The binder covers a patch of a MoaF-like domain-containing protein where β-strands display aromatic and aliphatic side chains, bordered by polar loops rich in glutamate. It is a minibinder of 89 residues and meets this surface mainly through its first and third helices. All structures and binding outcomes described here come from computation, not measurement.

Target sequence: MNAPLPGFAGRTYLFEVDNGASFRNSYSADGTRLRWEGLGESAGQYEDVPLHVAAVAPNVWFVSWTERSGITVSHVMDLNALTVKVFWTWEGETGRVGELHTGTLTPA

Starting binder: NRYERRRLTFRLSREQVRTVLESLRGLRRVAESESLDRLIEIFADLFDTGEEEIEVSTPFTQGERRVLYHVMARNMGFSPERVEEIFRQ

Predicted structure:
């Protein structure tokens, strides 16, 4: 439970990841849920998920969720710099895989 | 042998096939693999039959079985006991 609202609450951002993936992420008014929507090659994919949120520093948030596909995503969102560090994990053919990526956020 | 294909046979409802297909497509967002592409093709074809009860009877590689197992096991729309029975074959 976030006593003060996270800085992203009620807002929408365009996320662009260093691997070329892009998403429109819309956060609920209370900051507890995300609706992500894929863009470009990911068009048509979307999911509404509950979030796990922790403050890291002023305007910097650690945000995590699990998707129906089994992908788990963790973000460090820096709302001062409008950047994100992304860690994705999923079950691969031979074991659990994880990848670290960086990206940017643009207020939409 | 990680390339050897072993046949699994089981039945799913059309809704269960759709759930598997959606989950596989979700994984394709982060994973790039021929095994995943083959799984998506198989389940898309099964869904496109339009049948309400669908028999899956397909030889799968070890990697394909691992991916499919985890997709089905983590979804609450599948009985845990039924999933274990399928993959014990």
């Amino acid at each position: 439970m976030n006593a003060p609202l996270p800085g992203f609450a009620g807002r929408t951002y365009l996320f662009e990841v260093d691997n070329g993936a892009s998403f429109r992420n819309s956060y609920s008014a209370d900051g507890t849920r995300l609706r992500w929507e894929g863009l470009g090659e990911s068009a048509g994919q979307y999911e509404d998920v509950p979030l796990h949120v922790a403050a890291v520093a002023p305007n910097v948030w650690f945000v995590s969720w699990t998707e129906r596909s089994g992908i788990t995503v963790s973000h460090v969102m820096d709302l001062n710099a409008l950047t994100v560090k992304v860690f994705w994990t999923w079950e691969g053919e031979t074991g659990r895989v994880g990848e670290l990526h960086t990206g940017t956020l643009t207020p939409a | 042998n990680r390339y050897e294909r072993r046949r699994l046979t089981f039945r799913l409802s059309r809704e269960q096939v759709r759930t598997v297909l959606e989950s596989l497509r979700g994984l394709r967002r982060v994973a790039e693999s021929e095994s995943l592409d083959r799984l998506i093709e198989i389940f898309a074809d099964l869904f496109d039959t339009g049948e309400e009860e669908i028999e899956v009877s397909t030889p799968f590689t070890q990697g394909e079985r691992r991916v499919l197992y985890h997709v089905m096991a983590r979804n609450m729309g599948f009985s845990p006991e039924r999933v274990e029975e399928i993959f014990r074959q």

## Mutant 1

The binder receives R2S, E22N and M72L. E22, in helix 1, forms a salt bridge with target R68, while R2 and M72 have no steady partner on the target. Predicted binding is reduced, and the mutant cannot be placed reliably. Loss of the charge pair may contribute, though the three replacements cannot be separated.

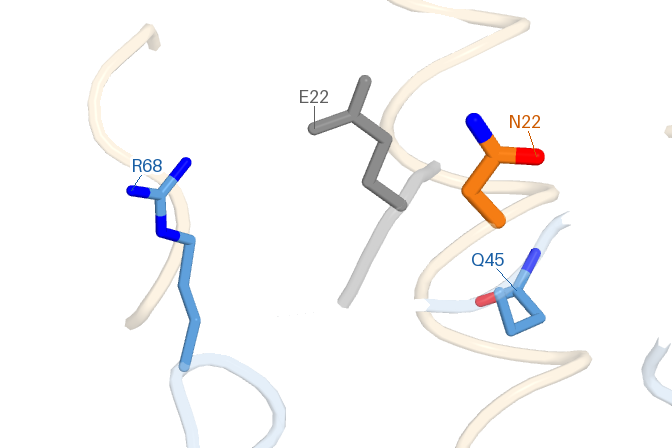
Binder E22N near target Q45 and R68, with the old side chain gray, the new one orange and target residues blue. In every panel, a dashed line is a polar contact in that particular model; only those that persist from model to model count as bonds in the text.

## Mutant 2

R25H and V30W both fall in helix 1. R25 makes a backbone hydrogen bond with target Q45, and V30 nestles against target I71, W88 and W90. Computed binding goes down sharply, leaving no dependable pose. Tryptophan may be too large for the hydrophobic space that valine fills, although R25H could share the cost.

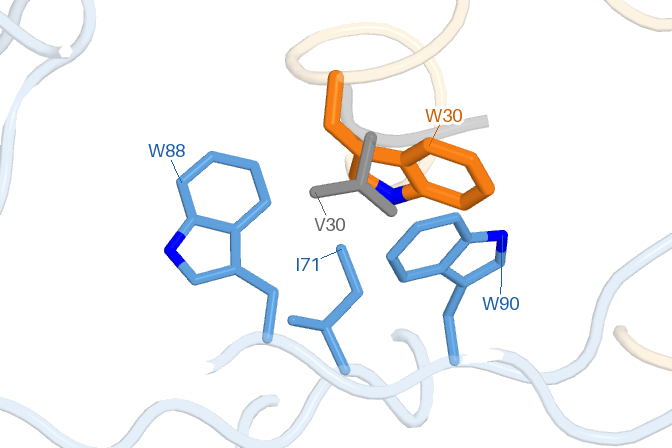
Binder V30W with target I71, W88 and W90.

## Mutant 3

Among R2S, E15R and S23T, only the last alters a contact: S23, in helix 1, rests against target S69. The mutant ranks lower than the starting design. Its placement is uncertain, so crowding by threonine's extra methyl group is only one possible explanation.

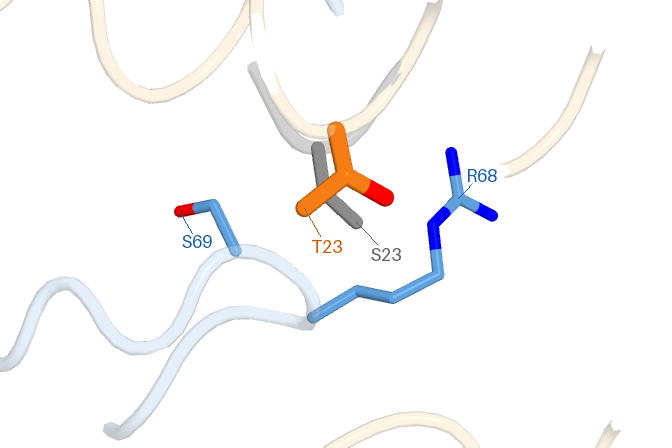
Binder S23T beside target R68 and S69.

## Mutant 4

G26S adds a side chain where helix 1 grazes target Q45, S69 and I71, and M76L changes a helix 3 residue with no lasting target contact. Predicted binding is greatly improved, making this the best design so far.

S26 still only grazes the target, and L76 stays clear of it. Elsewhere, binder L27 gains contact with target I71, binder R29 reaches target S42, and binder H70 hydrogen-bonds to the backbone of target S69. Binder S23 eases away from S69, and binder R66 loses its salt bridge to target E91. Replacing flexible glycine may steady helix 1, or leucine may adjust the fold; neither can be credited alone.

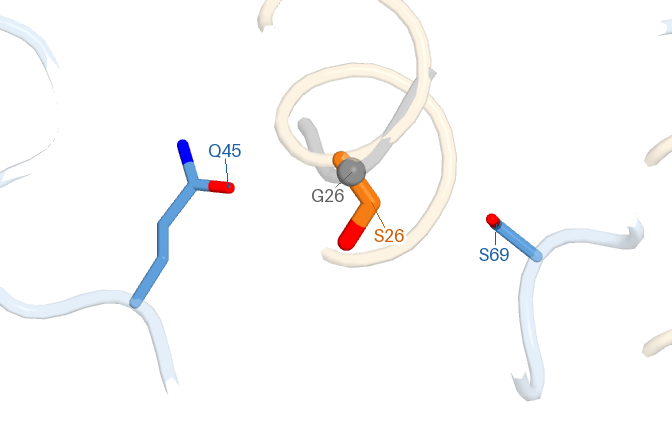
Binder G26S near target Q45 and S69.

## Mutant 5

S23N, S33T and S57T come together. S23 now just brushes target S69, loop residue S33 hydrogen-bonds to target E93, and S57 lies in a strand outside the interface. Computed binding goes up, and all three are carried forward.

N23 settles against target S69, while T33 gives up the hydrogen bond. Binder V67 gains contact with target G92, and binder R29 leaves target S42. Asparagine's longer reach may help, but its effect is not isolated.

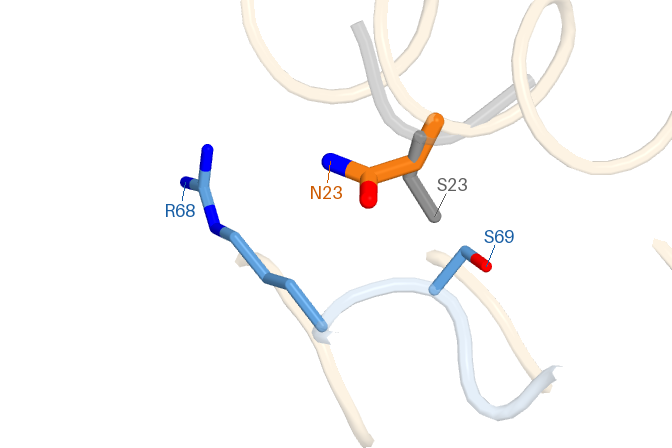
Binder S23N beside target R68 and S69.

## Mutant 6

R18E in helix 1 and Y69E in helix 3 make the binder more negative at positions without steady target contacts. Predicted binding is essentially unchanged, and the pair is not kept. Neither glutamate engages the target, which probably explains the indifference.

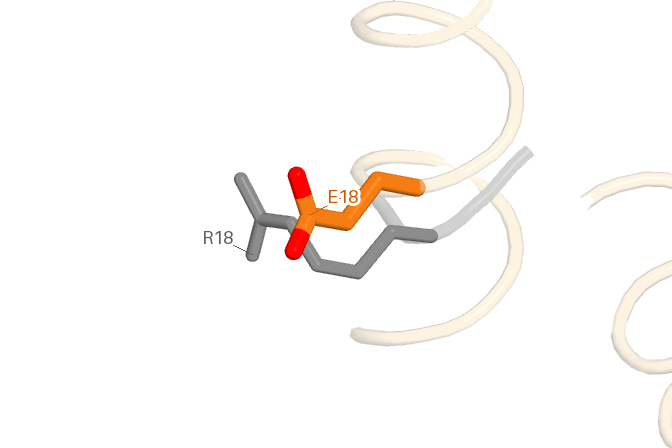
Binder R18E, with no target residue close enough to be drawn.

## Mutant 7

R66H and H70N shorten two side chains of helix 3. R66 lies along target E93, T94 and G95, while H70 touches target E91 and hydrogen-bonds to the backbone of target S69. This mutant ranks lower than the best design so far.

H66 hydrogen-bonds to target E91 and still meets E93, but misses T94 and G95. N70 keeps the E91 contact without the backbone bond. Binder V67 parts from target G92, and binder R74 loses its bonds to the backbone of target E67 and R68, ending up near the like-charged target R96. The shorter residues seem to anchor this helix less well.

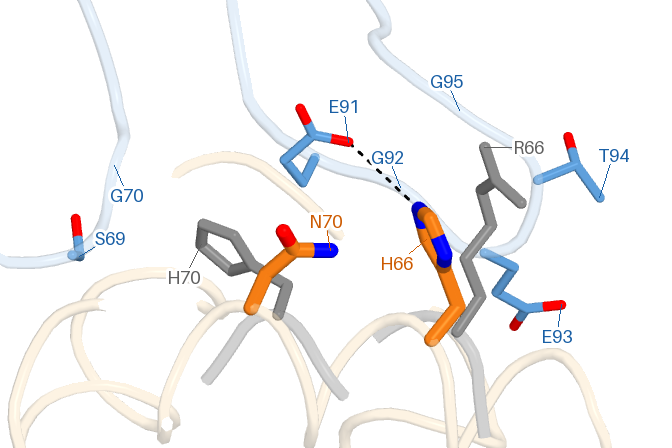
Binder R66H and H70N with target S69, G70 and E91 through G95.

## Mutant 8

The replacements are E22K, R29L, S35N and R66K. R29, in helix 1, lies against target F23 and W36 and forms a salt bridge with target E67. E22 skims target R68, S35 hydrogen-bonds to target E93, and R66 follows the loop bearing E93. Predicted binding is strongly reduced, and no reliable complex emerges. Leucine could meet the aromatic rings but cannot pair with glutamate, a plausible cause among several.

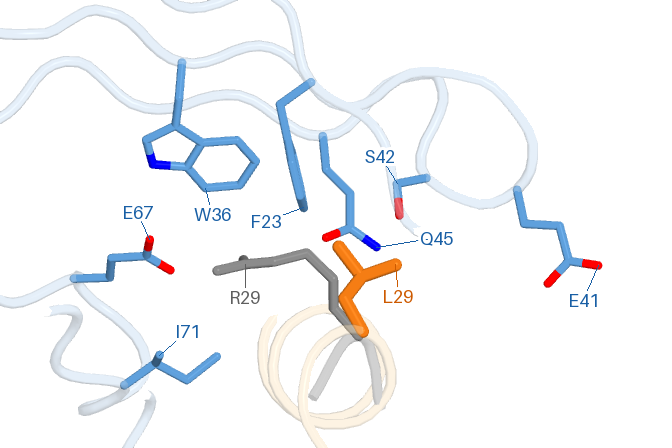
Binder R29L, laid onto the earlier design's pose, near target F23, W36 and E67.

## Mutant 9

Here R29L accompanies N23G, S26A and S35E. Besides the contacts of R29, these affect N23 against target S69, the light touch of S26, and the bond from S35 to target E93. The mutant ranks far lower and has no settled pose. Losing the salt bridge, loosening the helix with glycine and placing an acid beside E93 could each contribute.

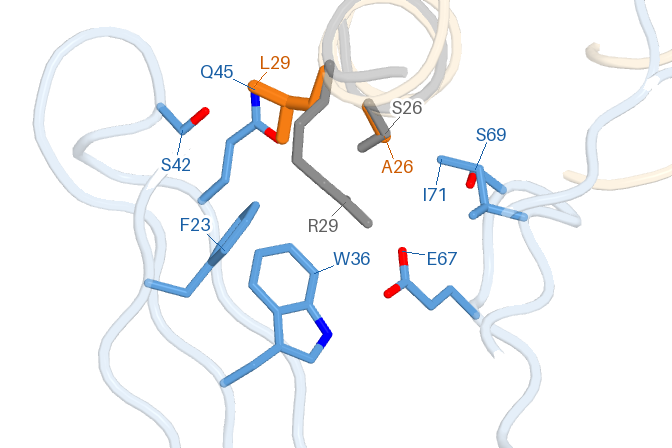
Binder R29L and S26A, laid onto the earlier design's pose, near target F23, W36, Q45, E67 and S69.

## Mutant 10

E22Q, L27Q and N75D are combined with R29L, which again replaces the partner of target E67. E22 skims target R68, L27 leans on target S69 and I71, and N75 in helix 3 bonds to the backbone of R68. Computed binding goes down steeply, and the new contacts cannot be trusted. R29L is the common suspect, though polar glutamine may also suit target I71 poorly.

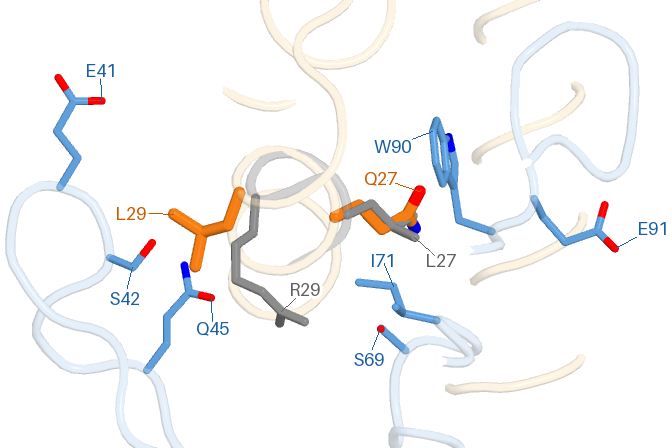
Binder R29L and L27Q, laid onto the earlier design's pose, near target S42, S69, I71 and W90.

## Mutant 11

R29V and V30Q change neighbours in helix 1 that together cover target F23, W36, E67, I71, W88 and W90. Predicted binding is much reduced, with no convincing placement. Valine lacks arginine's reach and charge, and glutamine brings an amide to a hydrophobic patch; either mismatch could be responsible.

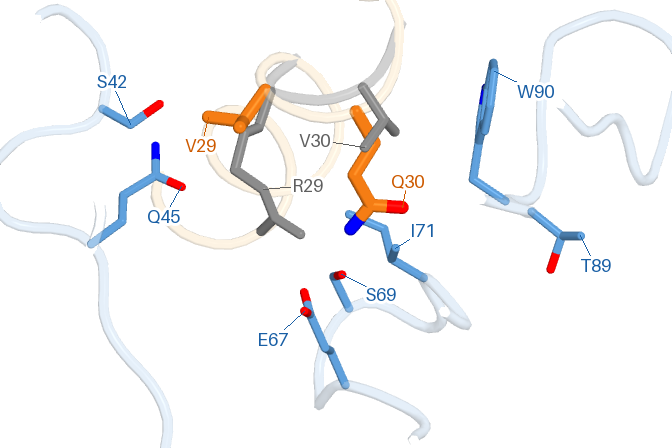
Binder R29V and V30Q, laid onto the earlier design's pose, near target E67, I71 and W90.

## Mutant 12

R18E and Y69E return alongside S26A and L39M. S26 lightly touches target Q45, S69 and I71; the others, including L39 in helix 2, make no steady target contact. The mutant ranks higher and becomes the best design so far.

A26 keeps the same light touch, and the other new residues stay off the target. Binder L27 loses contact with target S69, and binder S35 sits less snugly on target E93, so contacts do not explain the gain. Since the two glutamates made little difference earlier, S26A or L39M is the likelier source, perhaps through alanine's preference for helices or altered packing within the binder.

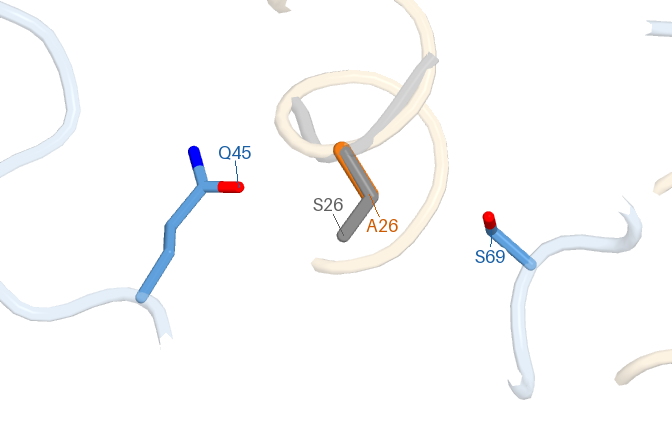
Binder S26A near target Q45 and S69.

## Mutant 13

S35N in helix 2 and G63A in helix 3 both adjoin target E93, which accepts a hydrogen bond from S35 and is just within reach of G63. Computed binding goes down by a large margin.

Yet N35 keeps the bond, and binder N35, A63 and T33 all press against E93, while binder V67 loses target G92. These contacts do not readily account for so large a drop. Added bulk may prevent the target loop from seating comfortably.

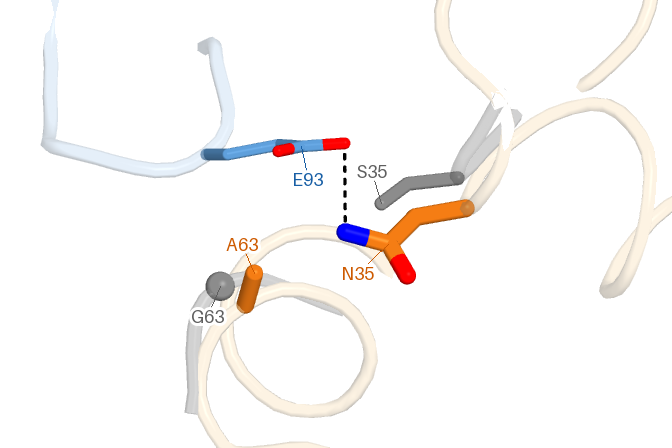
Binder S35N and G63A with target E93.

## Mutant 14

N23V, R25P, A26I and L27A remodel helix 1. N23 and A26 touch the target lightly around its S69, R25 has the backbone bond to target Q45, and L27 rests on target I71. The result ranks far lower, without a credible pose. Proline may break the helix, isoleucine may crowd a close approach, and alanine probably leaves I71 less covered.

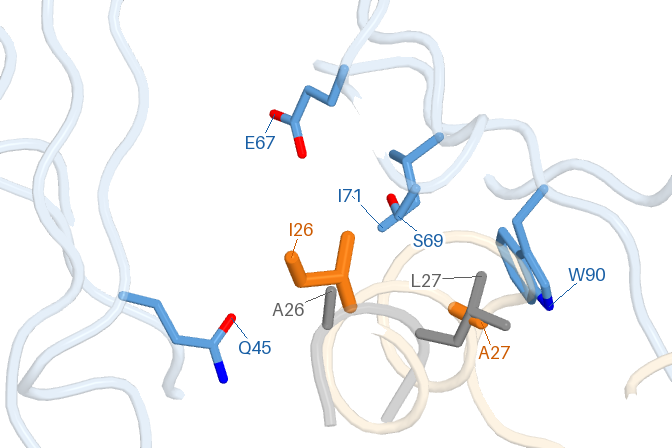
Binder L27A and A26I, laid onto the earlier design's pose, near target Q45, S69, I71 and W90.

## Mutant 15

This mutant carries N23W, V30W, A31I and R74N. N23 brushes target R68 and S69, while V30 and loop residue A31 share target W90. R74 lies on target G70 and bonds to the backbone of target E67 and R68. Predicted binding is severely reduced, and the complex is poorly defined. V30W again suggests overfilling, but the other enlargements or the loss of arginine may matter too.

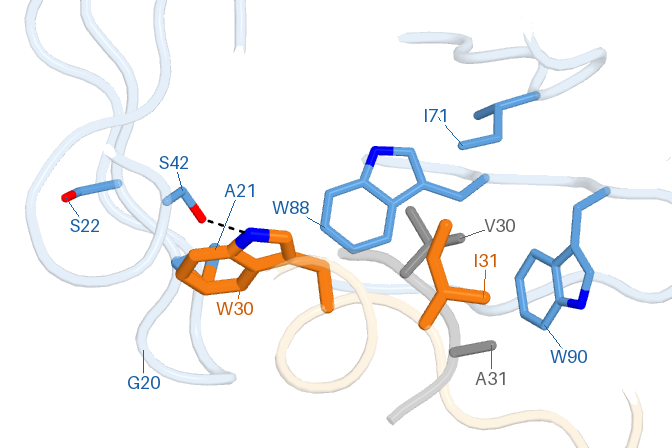
Binder V30W and A31I near target I71, W88 and W90.

## Mutant 16

R25Q changes the residue bonded to target Q45, and G63Y replaces the glycine that skirts target E93. Computed binding goes down markedly, with no trustworthy arrangement. Both replacements tried for binder G63 add bulk, suggesting that space there is tight, although neither is tested alone.

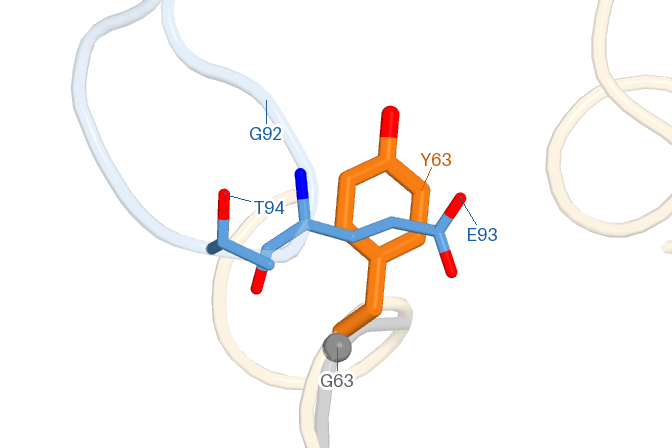
Binder G63Y, laid onto the earlier design's pose, with target G92, E93 and T94.

## Mutant 17

R25Q is joined by A31V and V67K. R25 bonds to target Q45, A31 touches target W90, and V67 in helix 3 sits against target G92 and E93. The mutant ranks far lower and cannot be positioned with confidence. Lysine might complement the acidic loop in charge yet fit it poorly in shape; the other two replacements are also possible causes.

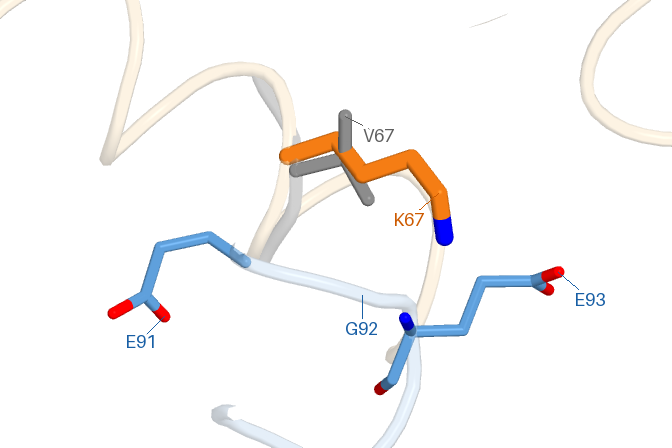
Binder V67K, laid onto the earlier design's pose, with target E91, G92 and E93.

## What the target favors

The best design overall is mutant 12, which carries R18E, S23N, G26A, S33T, L39M, S57T, Y69E and M76L. It ranks far higher than the start, and its interface is predicted with confidence.

Final binder: NRYERRRLTFRLSREQVETVLENLRALRRVAETESLDRMIEIFADLFDTGEEEIEVTTPFTQGERRVLEHVMARNLGFSPERVEEIFRQ

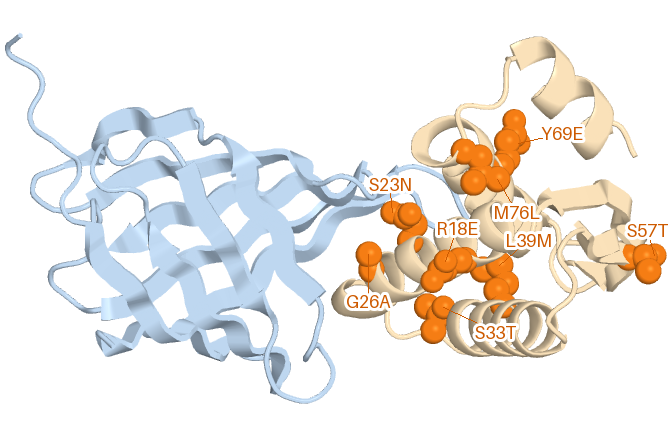
The final complex, with the target pale blue, the binder pale orange and side chains that differ from the start as orange spheres.

Because replacements always come in groups, the preferences of single positions are inferences. Around helix 1, the predictions favor arginine at binder position 29, long enough to lie on target F23 and W36 and charged to pair with target E67. They also favor modest hydrophobic residues, binder L27, V30 and A31, over target I71, W88 and W90. Position 26 suits a small residue such as alanine or serine, next to the backbone bond from binder R25 to target Q45.

Along the target's loops, the predictions favor hydrogen-bond donors: binder S35 and R66 for target E93, and binder H70, R74 and N75 for the backbone of target E67 through S69. Compact G63 and V67 on the binder appear to leave room for the E93 loop. The predicted gains come from modest changes around these contacts, and the changes to avoid are removing the charge at binder position 29, placing bulky or polar residues at 30, enlarging 63, and shortening the donors of helix 3.